Q: The target is a DUF982 domain-containing protein from the Rhizobium/Agrobacterium group, with this sequence: MKWHTSHQFPALWLVVRSGERYRVIKTVRDAAVTLISDWPSDDGEEYVMAIRACLDALNDVIPAEAAREALIRAAAEERILYISVIG

The starting antibody Fv, numbered sequentially along its heavy (H:) and light (L:) chains, is: VH: EVQLVQSGAEVKKPGSSVKVSCKASGGTFRDYIYSWVRQAPGQGLEWMGAILLILETINYAQKFQGRVTITADESTSTAYMELSSLRSEDTAVYYCARGNPINHVLDYWGQGTLVTVSS VL: NFMLTQPHSVSESPGKTVTISCTRSSGNIENFYVQWYQQRPGSAPTTVIYENTKRPSGVPDRFSGSIDSSSNSASLTISGLKTEDEADYYCQSYDRSSNRIIFGGGTKLTVL

Predicted structure:
Amino acid sequence: MKWHTSHQFPALWLVVRSGERYRVIKTVRDAAVTLISDWPSDDGEEYVMAIRACLDALNDVIPAEAAREALIRAAAEERILYISVIG
Amino acid sequence: EVQLVQSGAEVKKPGSSVKVSCKASGGTFRDYIYSWVRQAPGQGLEWMGAILLILETINYAQKFQGRVTITADESTSTAYMELSSLRSEDTAVYYCARGNPINHVLDYWGQGTLVTVSS
Amino acid sequence: NFMLTQPHSVSESPGKTVTISCTRSSGNIENFYVQWYQQRPGSAPTTVIYENTKRPSGVPDRFSGSIDSSSNSASLTISGLKTEDEADYYCQSYDRSSNRIIFGGGTKLTVL
């Protein structure tokens, strides 16, 4: 039986400026897509590290939680507000 | 060594479809963006769309929405682009190019596939 | 959505310096990477500048890239022009709002 690693983590609510008030991020894939498609810039140091962390997590090199933490640092770099959901 | 090898030139009639292949060697196929870029004679580069398997995303240029279908087969490391309802203005060289999902640079290009649409 | 606008053609003598501009129509260019490609006749494009200012291995240091926030433009500068630099040059950036790659219209460089 294959064992699905869904690459899930506790939800993170980001307030993004793409015409929506917030985006709910629950998976590494959601994080990566948000970084690529809905970020204010593409040259921030934490932005680059977050995309790399997401790709590494999707390839099972690092845990999903490490990608989540990298996304939080990228949000802080752009002063994007976030709400952390604690289980 | 990264190489992108495309299928051979094609001559097509108006109204038909063409499907161009792009076989990648070197590197992990699913980690990179595979873009399709065409160039009509004497014209500039025109991005058509791209696929990124690791994120399960496919994106198309607005101009080609509804006529272009981009797919990939990870088991053969091959990307495909199919353009339907061909017209004479679709005569162009069609390139595949591998992109970096972080900075979106197209760092490797196939040799190009000439598609000629004529009656 | 944005456009990247380049001059249609530029020309300059061997040994001189040329600058090719790439103006972004909306959004702040300093927040996004700009790539530059060289395309010689009959060949696929090759990267000469990536991430605004960086040169791939094998690209001569007489090629340089820069960003000007005040004009919202990127520039490719080629010093010590050689006849082999005669080619078409394209700038490129990524449009996050539509998830699309945007090319400039291209600039034909003639070395006379």
């Amino acid at each position: 039986m294959k064992w699905h690693t869904s690459h899930q983590f506790p939800a993170l609510w980001l307030v993004v400026r793409s015409g929506e008030r917030y985006r709910v991020i629950k998976t590494v894939r959601d994080a990566a897509v948000t970084l690529i498609s809905d970020w204010p810039s593409d040259d921030g140091e934490e932005y680059v590290m977050a995309i790399r962390a997401c790709l590494d997590a999707l390839n099972d090199v690092i845990p999903a939680e490490a990608a989540r933490e990298a996304l939080i640092r990228a949000a802080a770099e752009e002063r994007i507000l976030y709400i952390s959901v604690i289980g | 060594e990264v190489q992108l090898v495309q299928s051979g030139a094609e001559v097509k009639k108006p109204g038909s479809s063409v499907k161009v292949s792009c076989k990648a060697s070197g590197g992990t196929f699913r980690d990179y963006i595979y873009s399709w870029v065409r160039q009509a004679p004497g014209q500039g580069l025109e991005w058509m769309g791209a696929i990124l398997l690791i994120l399960e995303t496919i994106n198309y240029a607005q101009k080609f929405q509804g006529r272009v279908t981009i797919t990939a087969d990870e088991s053969t490391s091959t990307a495909y682009m199919e353009l339907s309802s061909l017209r004479s203005e679709d005569t162009a060289v069609y390139y595949c190019a591998r992109g970096n999902p972080i900075n979106h640079v197209l760092d490797y290009w196939g040799q190009g596939t000439l598609v000629t649409v004529s009656s | 959505n944005f456009m990247l606008t380049q001059p249609h053609s530029v020309s300059e003598s061997p040994g001189k310096t040329v600058t090719i501009s790439c103006t972004r129509s909306s959004g702040n260019i300093e927040n996004f990477y700009v790539q530059w490609y060289q395309q010689r006749p009959g060949s696929a494009p090759t990267t000469v500048i990536y991430e605004n200012t960086k040169r791939p291995s094998g690209v001569p240091d007489r090629f340089s890239g820069s960003i000007d926030s005040s004009s919202n433009s990127a520039s490719l500068t080629i010093s010590g022009l050689k006849t082999e630099d005669e080619a078409d040059y394209y700038c490129q950036s990524y449009d996050r709002s539509s998830n699309r790659i945007i090319f400039g219209g291209g600039t034909k460089l003639t070395v006379l």

A: Every structure and every change in binding discussed here is a computer prediction, not a measurement.

Q: The first round puts lysine in place of H:Arg30. What happens?

A: The arginine hydrogen-bonds to target Asn59 and the backbone of target Leu58. The swap is predicted to be neutral, so the starting design remains the reference, the best design so far. Lysine keeps only the Asn59 bond, which suggests that the bond to Leu58 adds little.

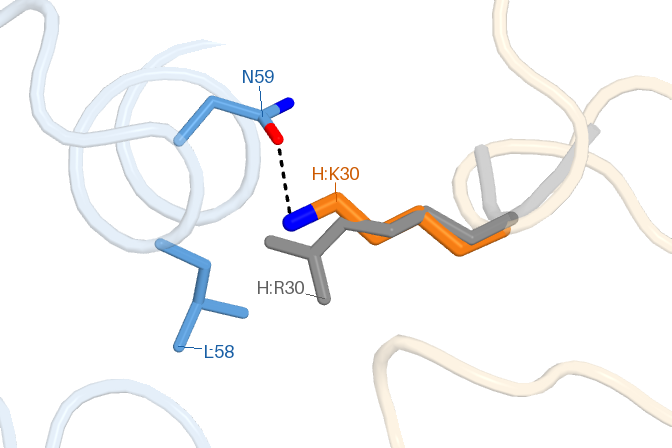
Lysine in place of H:Arg30 beside target Leu58 and Asn59, with the old side chain gray, the new one orange and target residues blue. Dashes in these pictures mark polar contacts in a single prediction; the text follows the consensus of the predictions, so the two can differ.

Q: What about glycine in place of H:Asp31?

A: This aspartate also hydrogen-bonds to target Asn59. Predicted binding is weaker. Glycine makes no lasting contact, and H:Ile54 loses touch with target Leu55, so the aspartate may help position its surroundings as well as supplying a bond.

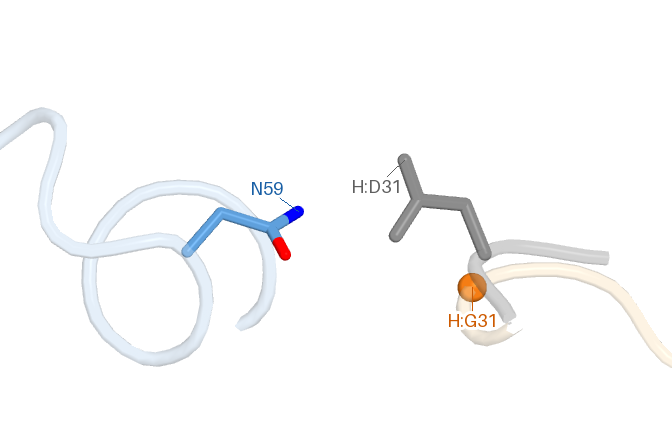
Glycine in place of H:Asp31, with target Asn59.

Q: And leucine in place of L:Phe32?

A: The phenylalanine lies against the target loop of Pro40, Ser41 and Asp42. The variant is predicted to bind worse. Leucine only grazes Asp42, and L:Asn31 loses its backbone bond to that residue. New contacts elsewhere, with target Arg29 and Ser41, do not compensate. A broad, flat ring probably supports this loop better than a branched side chain.

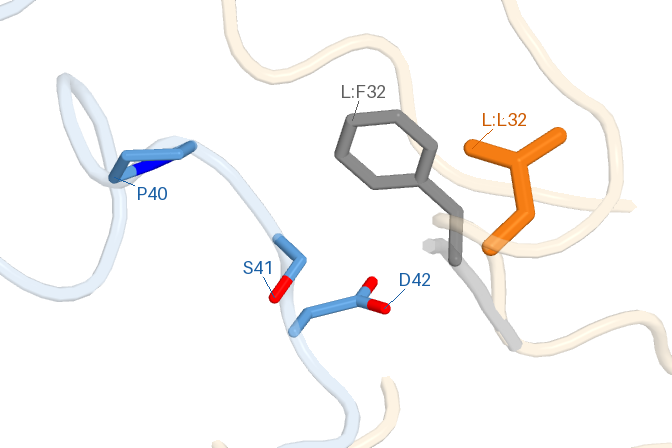
Leucine in place of L:Phe32, with target Pro40, Ser41 and Asp42.

Q: How does lysine in place of L:Asn31 fare?

A: The asparagine rests against target Ser41 and shares a backbone-to-backbone hydrogen bond with target Asp42. The predicted effect is positive, and this design becomes the reference. Lysine keeps both contacts, while L:Tyr33 gains a hydrogen bond to the Asp42 backbone. A positive charge may also suit the acidic target pair Asp42 and Asp43, although no salt bridge from the lysine appears.

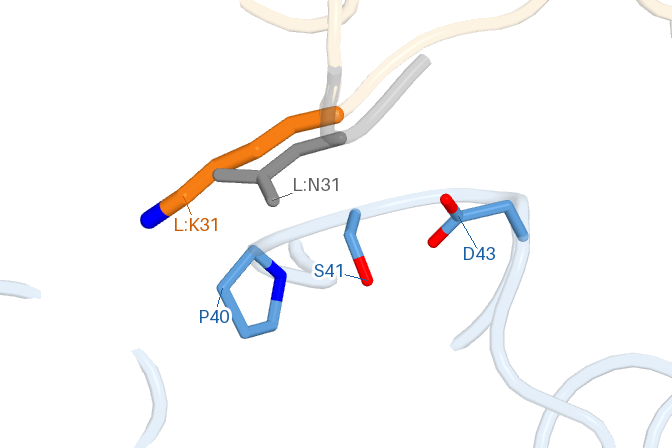
Lysine in place of L:Asn31, with target Pro40, Ser41 and Asp43.

Q: What does tyrosine in place of H:Leu55 do?

A: The leucine sits against Ala32 and Val33 on a target helix, and its backbone bonds to target Arg29. Predicted binding is much weaker. The tyrosine variant cannot be placed reliably, so its contacts are unknown. One possibility is that the long, polar-tipped ring does not fit this nonpolar spot.

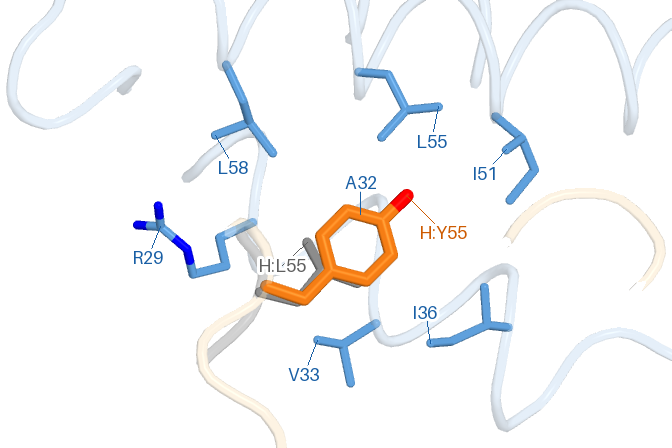
Tyrosine in place of H:Leu55, with target residues including Arg29, Ala32 and Val33.

Q: What comes of isoleucine in place of L:Phe32?

A: In the reference, the ring still covers target Pro40, Ser41 and Asp42. The swap is predicted to be deleterious. Isoleucine hardly reaches Asp42, L:Lys31 loses its contact with Ser41, and the backbones of L:Lys31 and L:Tyr33 both lose their bonds to Asp42. Together with the leucine result, this suggests that the ring holds its neighbors against the target loop.

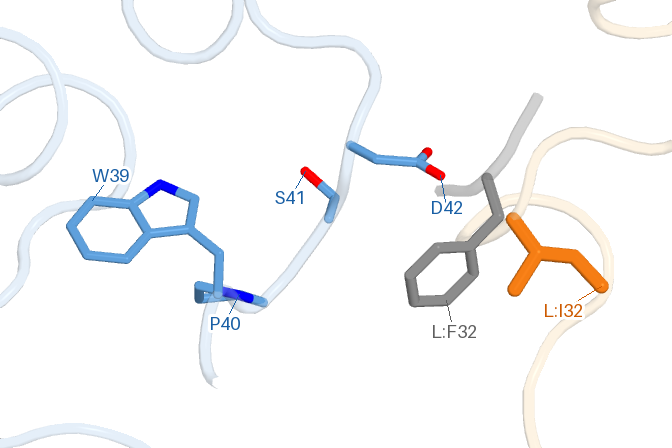
Isoleucine in place of L:Phe32, with target Trp39, Pro40, Ser41 and Asp42.

Q: The next round has aspartate in place of L:Arg96. How does it go?

A: The arginine hydrogen-bonds to the backbones of target Leu35 and Ile36, leans on target Trp39 and Tyr47, and also bonds to Tyr47. The predicted effect is strongly negative. Aspartate finds no stable contact and the binder shifts. H:Pro101 now meets target Ile36, but H:Arg30 and L:Tyr33 lose bonds to the target backbone. The backbone oxygens at this helix end likely want a hydrogen-bond donor, which a short, negative side chain cannot supply.

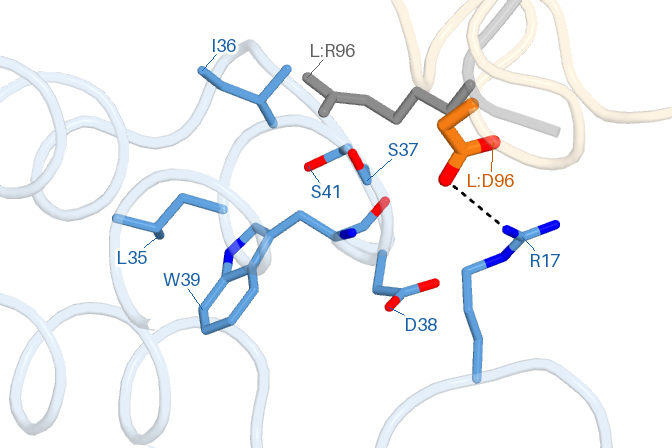
Aspartate in place of L:Arg96, with target residues including Leu35, Ile36 and Trp39.

Q: And leucine in place of L:Arg96?

A: This replaces the same network with target Leu35, Ile36, Trp39 and Tyr47. The design is predicted to bind far worse. Leucine does touch target Ile36, Trp39 and Ser41, but it makes no hydrogen bonds. Nonpolar contact alone seems a poor substitute for them.

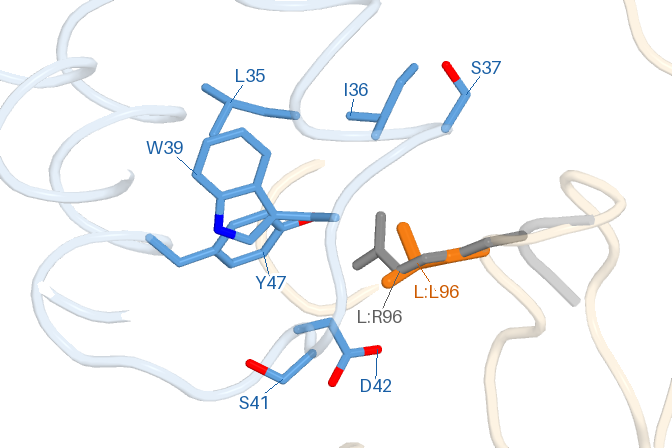
Leucine in place of L:Arg96, with target residues including Ile36, Trp39, Ser41 and Tyr47.

Q: What about threonine in place of L:Asn99?

A: The asparagine hydrogen-bonds to target Ser37. Predicted binding is about the same, and the reference stands. Threonine just brushes Ser37, and L:Tyr33 loses its bond to the backbone of target Asp42, so neither bond appears decisive.

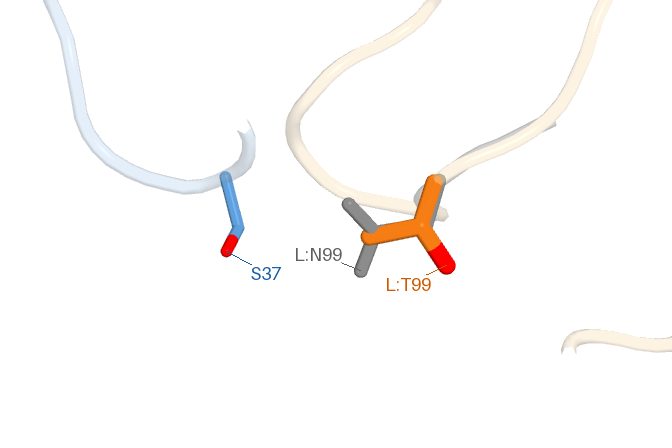
Threonine in place of L:Asn99, with target Ser37.

Q: How about threonine in place of L:Ser97?

A: The serine has no consistent contact with the target. This swap is predicted to be neutral and is not kept. Threonine has no such contact either, which probably explains why its extra methyl group matters so little.

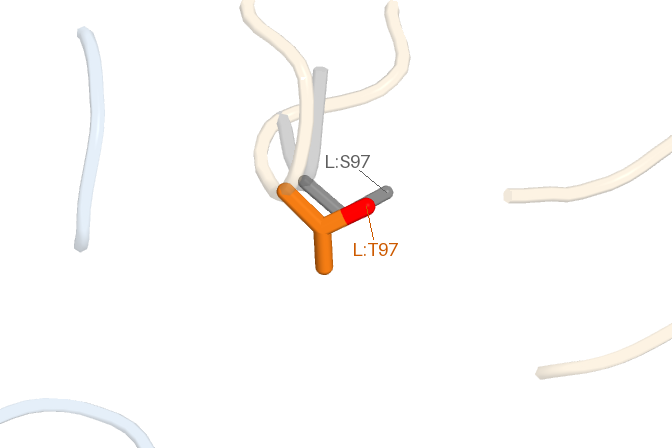
Threonine in place of L:Ser97, with no target residue close enough to be drawn.

Q: And asparagine in place of L:Glu30?

A: The glutamate only skims target Asp43. Predicted binding is essentially unchanged, so the reference keeps glutamate. Asparagine makes the same marginal contact. Removing a negative charge near an aspartate could ease repulsion, but this position seems too peripheral to benefit.

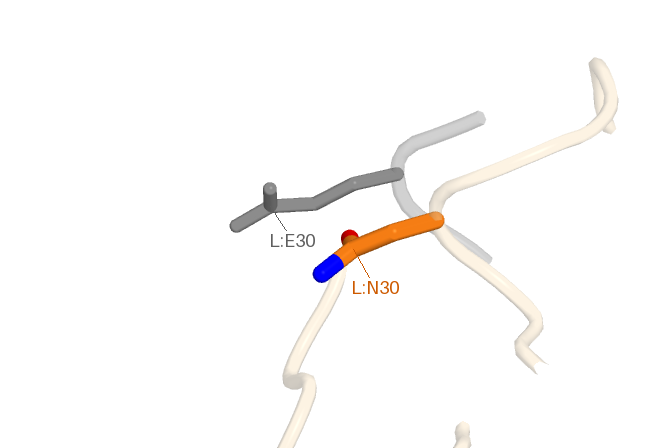
Asparagine in place of L:Glu30, with no target residue near enough to show.

Q: What happens with tryptophan in place of H:Ile54?

A: The isoleucine nestles against Leu55 and Leu58 on a target helix. The predicted effect is negative. Tryptophan keeps both contacts and also reaches target Ala32, Ile36 and Ile51, but H:Arg30 loses its hydrogen bonds to target Leu58 and Asn59. The bulky ring may gain its wider footprint by disturbing the polar contacts beside it.

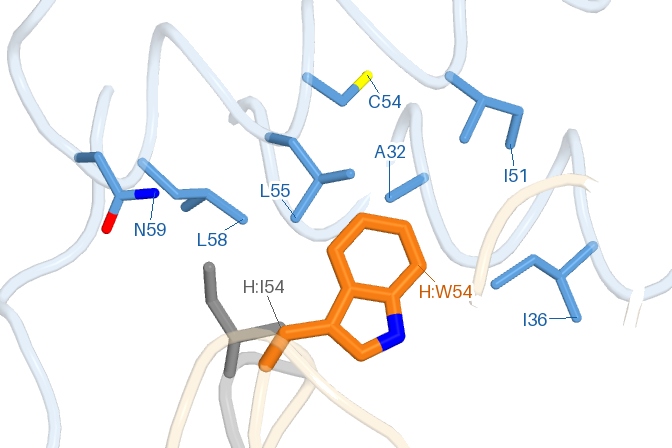
Tryptophan in place of H:Ile54, with target residues including Ala32, Ile36, Ile51, Leu55 and Leu58.

Q: And asparagine in place of H:Ile54?

A: The isoleucine's partners are again target Leu55 and Leu58. This swap is predicted to be highly deleterious. Asparagine still touches Leu58, and its backbone bonds to target Arg29, but the Leu55 contact is gone, as is the bond from H:Arg30 to Leu58. A polar amide is probably a poor match for this greasy patch, even at a similar size.

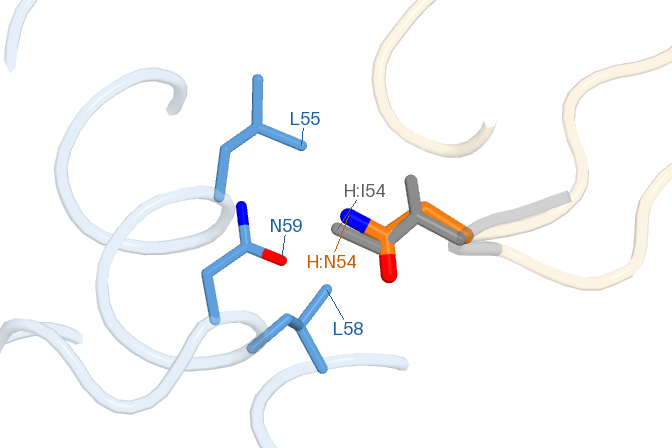
Asparagine in place of H:Ile54, with target Leu55, Leu58 and Asn59.

Q: How does the round with isoleucine in place of L:Lys31 turn out?

A: The lysine touches target Ser41 and pairs its backbone with that of target Asp42. The variant is predicted to bind worse. Isoleucine preserves both contacts, but L:Tyr33 loses its bond to the Asp42 backbone, and L:Arg96 trades packing against target Tyr47 for target Asp38. The contacts at position 31 do not explain the result, though a preference for positive charge would fit lysine outperforming both asparagine and isoleucine.

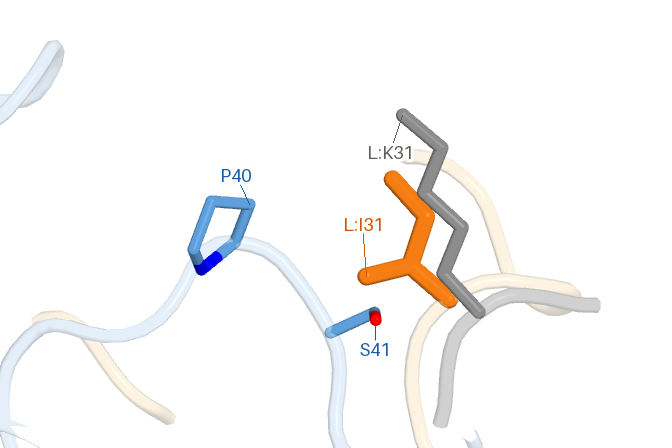
Isoleucine in place of L:Lys31, with target Pro40 and Ser41.

Q: What about valine in place of L:Tyr33?

A: The tyrosine lies against target Asp42 and Asp43, bonding to Asp42 through both its backbone and its side chain. Predicted binding is stronger, making this the new reference. Valine retains the bond from its backbone and the Asp43 contact. Elsewhere, L:Arg96 settles against target Ile36, while H:Leu55 loses target Val33. The ring is apparently dispensable, and a smaller side chain may let the light chain seat more comfortably.

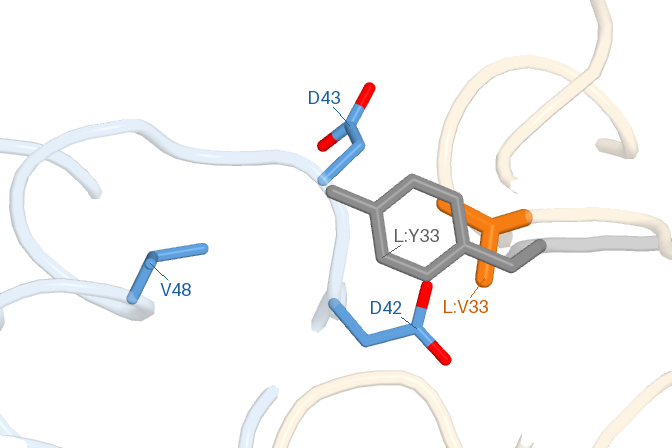
Valine in place of L:Tyr33, with target Asp42, Asp43 and Val48.

Q: What does threonine in place of L:Arg96 do?

A: The arginine now forms a salt bridge with target Asp42, alongside its contacts with target Leu35, Ile36, Trp39 and Tyr47. The swap is predicted to be neutral, so arginine stays. Threonine hydrogen-bonds to target Arg17 and the Trp39 backbone, while L:Lys31 and L:Tyr94 gain bonds to the backbones of target Asp43 and Ile36, respectively. This alternative network seems to compensate, implying that a positive charge is not essential, at least with L:Val33 present.

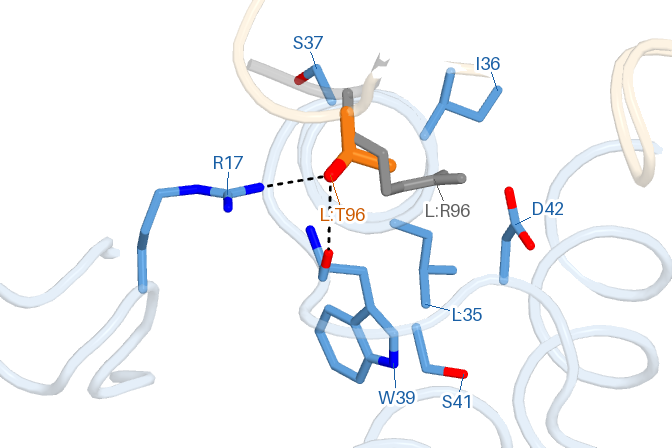
Threonine in place of L:Arg96, with target residues including Arg17, Ile36, Trp39 and Asp42.

Q: And lysine in place of L:Arg96?

A: The arginine has the same target partners: Leu35, Ile36, Trp39, Asp42 and Tyr47. The swap is predicted to be beneficial and joins the reference. Lysine keeps the hydrogen bonds to Tyr47 and the Leu35 and Ile36 backbones, and it touches Trp39 and Asp42, though without the salt bridge. The contacts show no obvious gain, but its compact charged tip may fit among the backbone oxygens better.

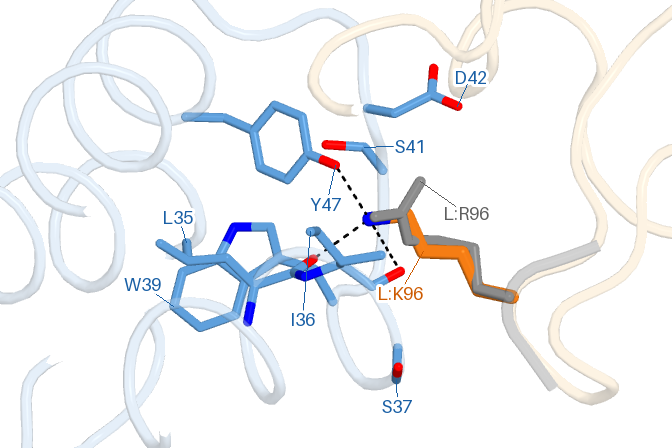
Lysine in place of L:Arg96, with target residues including Leu35, Ile36, Trp39, Asp42 and Tyr47.

Q: Which design is best overall?

A: It carries lysine in place of L:Asn31, valine in place of L:Tyr33 and lysine in place of L:Arg96. It is predicted to bind far better than the start, and its interface is modelled with confidence. Its sequence is: VH: EVQLVQSGAEVKKPGSSVKVSCKASGGTFRDYIYSWVRQAPGQGLEWMGAILLILETINYAQKFQGRVTITADESTSTAYMELSSLRSEDTAVYYCARGNPINHVLDYWGQGTLVTVSS VL: NFMLTQPHSVSESPGKTVTISCTRSSGNIEKFVVQWYQQRPGSAPTTVIYENTKRPSGVPDRFSGSIDSSSNSASLTISGLKTEDEADYYCQSYDKSSNRIIFGGGTKLTVL

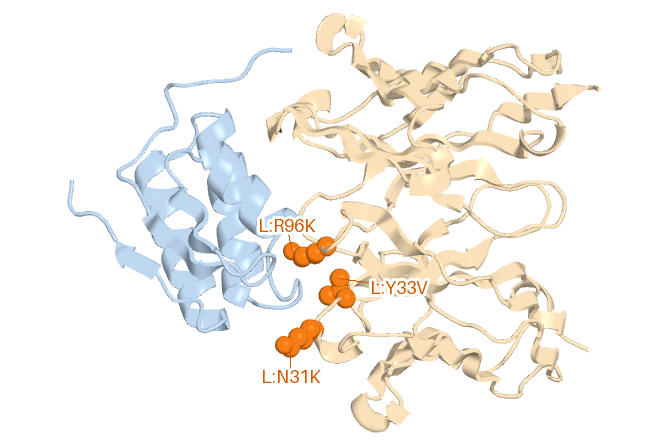
The final complex, with the target pale blue, the binder pale orange and the side chains that differ from the start as orange spheres.

Q: What does this target want from a binder?

A: Along the target loop from Pro40 to Asp43, the predictions favor positively charged L:Lys31, aromatic L:Phe32 and compact L:Val33, with their backbone bonds to Asp42 intact. At light-chain position 96 they favor a side chain that donates hydrogen bonds to the target backbone. Lysine does best, with arginine and threonine about level behind it.

On the target helices, they favor medium-sized aliphatic side chains: H:Ile54 against target Leu55 and Leu58, and H:Leu55 against target Ala32. Beside these, H:Asp31 bonds to target Asn59, as does either arginine or lysine at heavy-chain position 30. H:Pro101 and H:Ile102 also contact a target helix, but no swap probes them.

The predictions disfavor large aromatics in place of H:Ile54 or H:Leu55, a polar amide in place of H:Ile54, and glycine in place of H:Asp31. In the light chain, they argue against isoleucine at position 31, branched aliphatic side chains at 32, and acidic or purely nonpolar side chains at 96.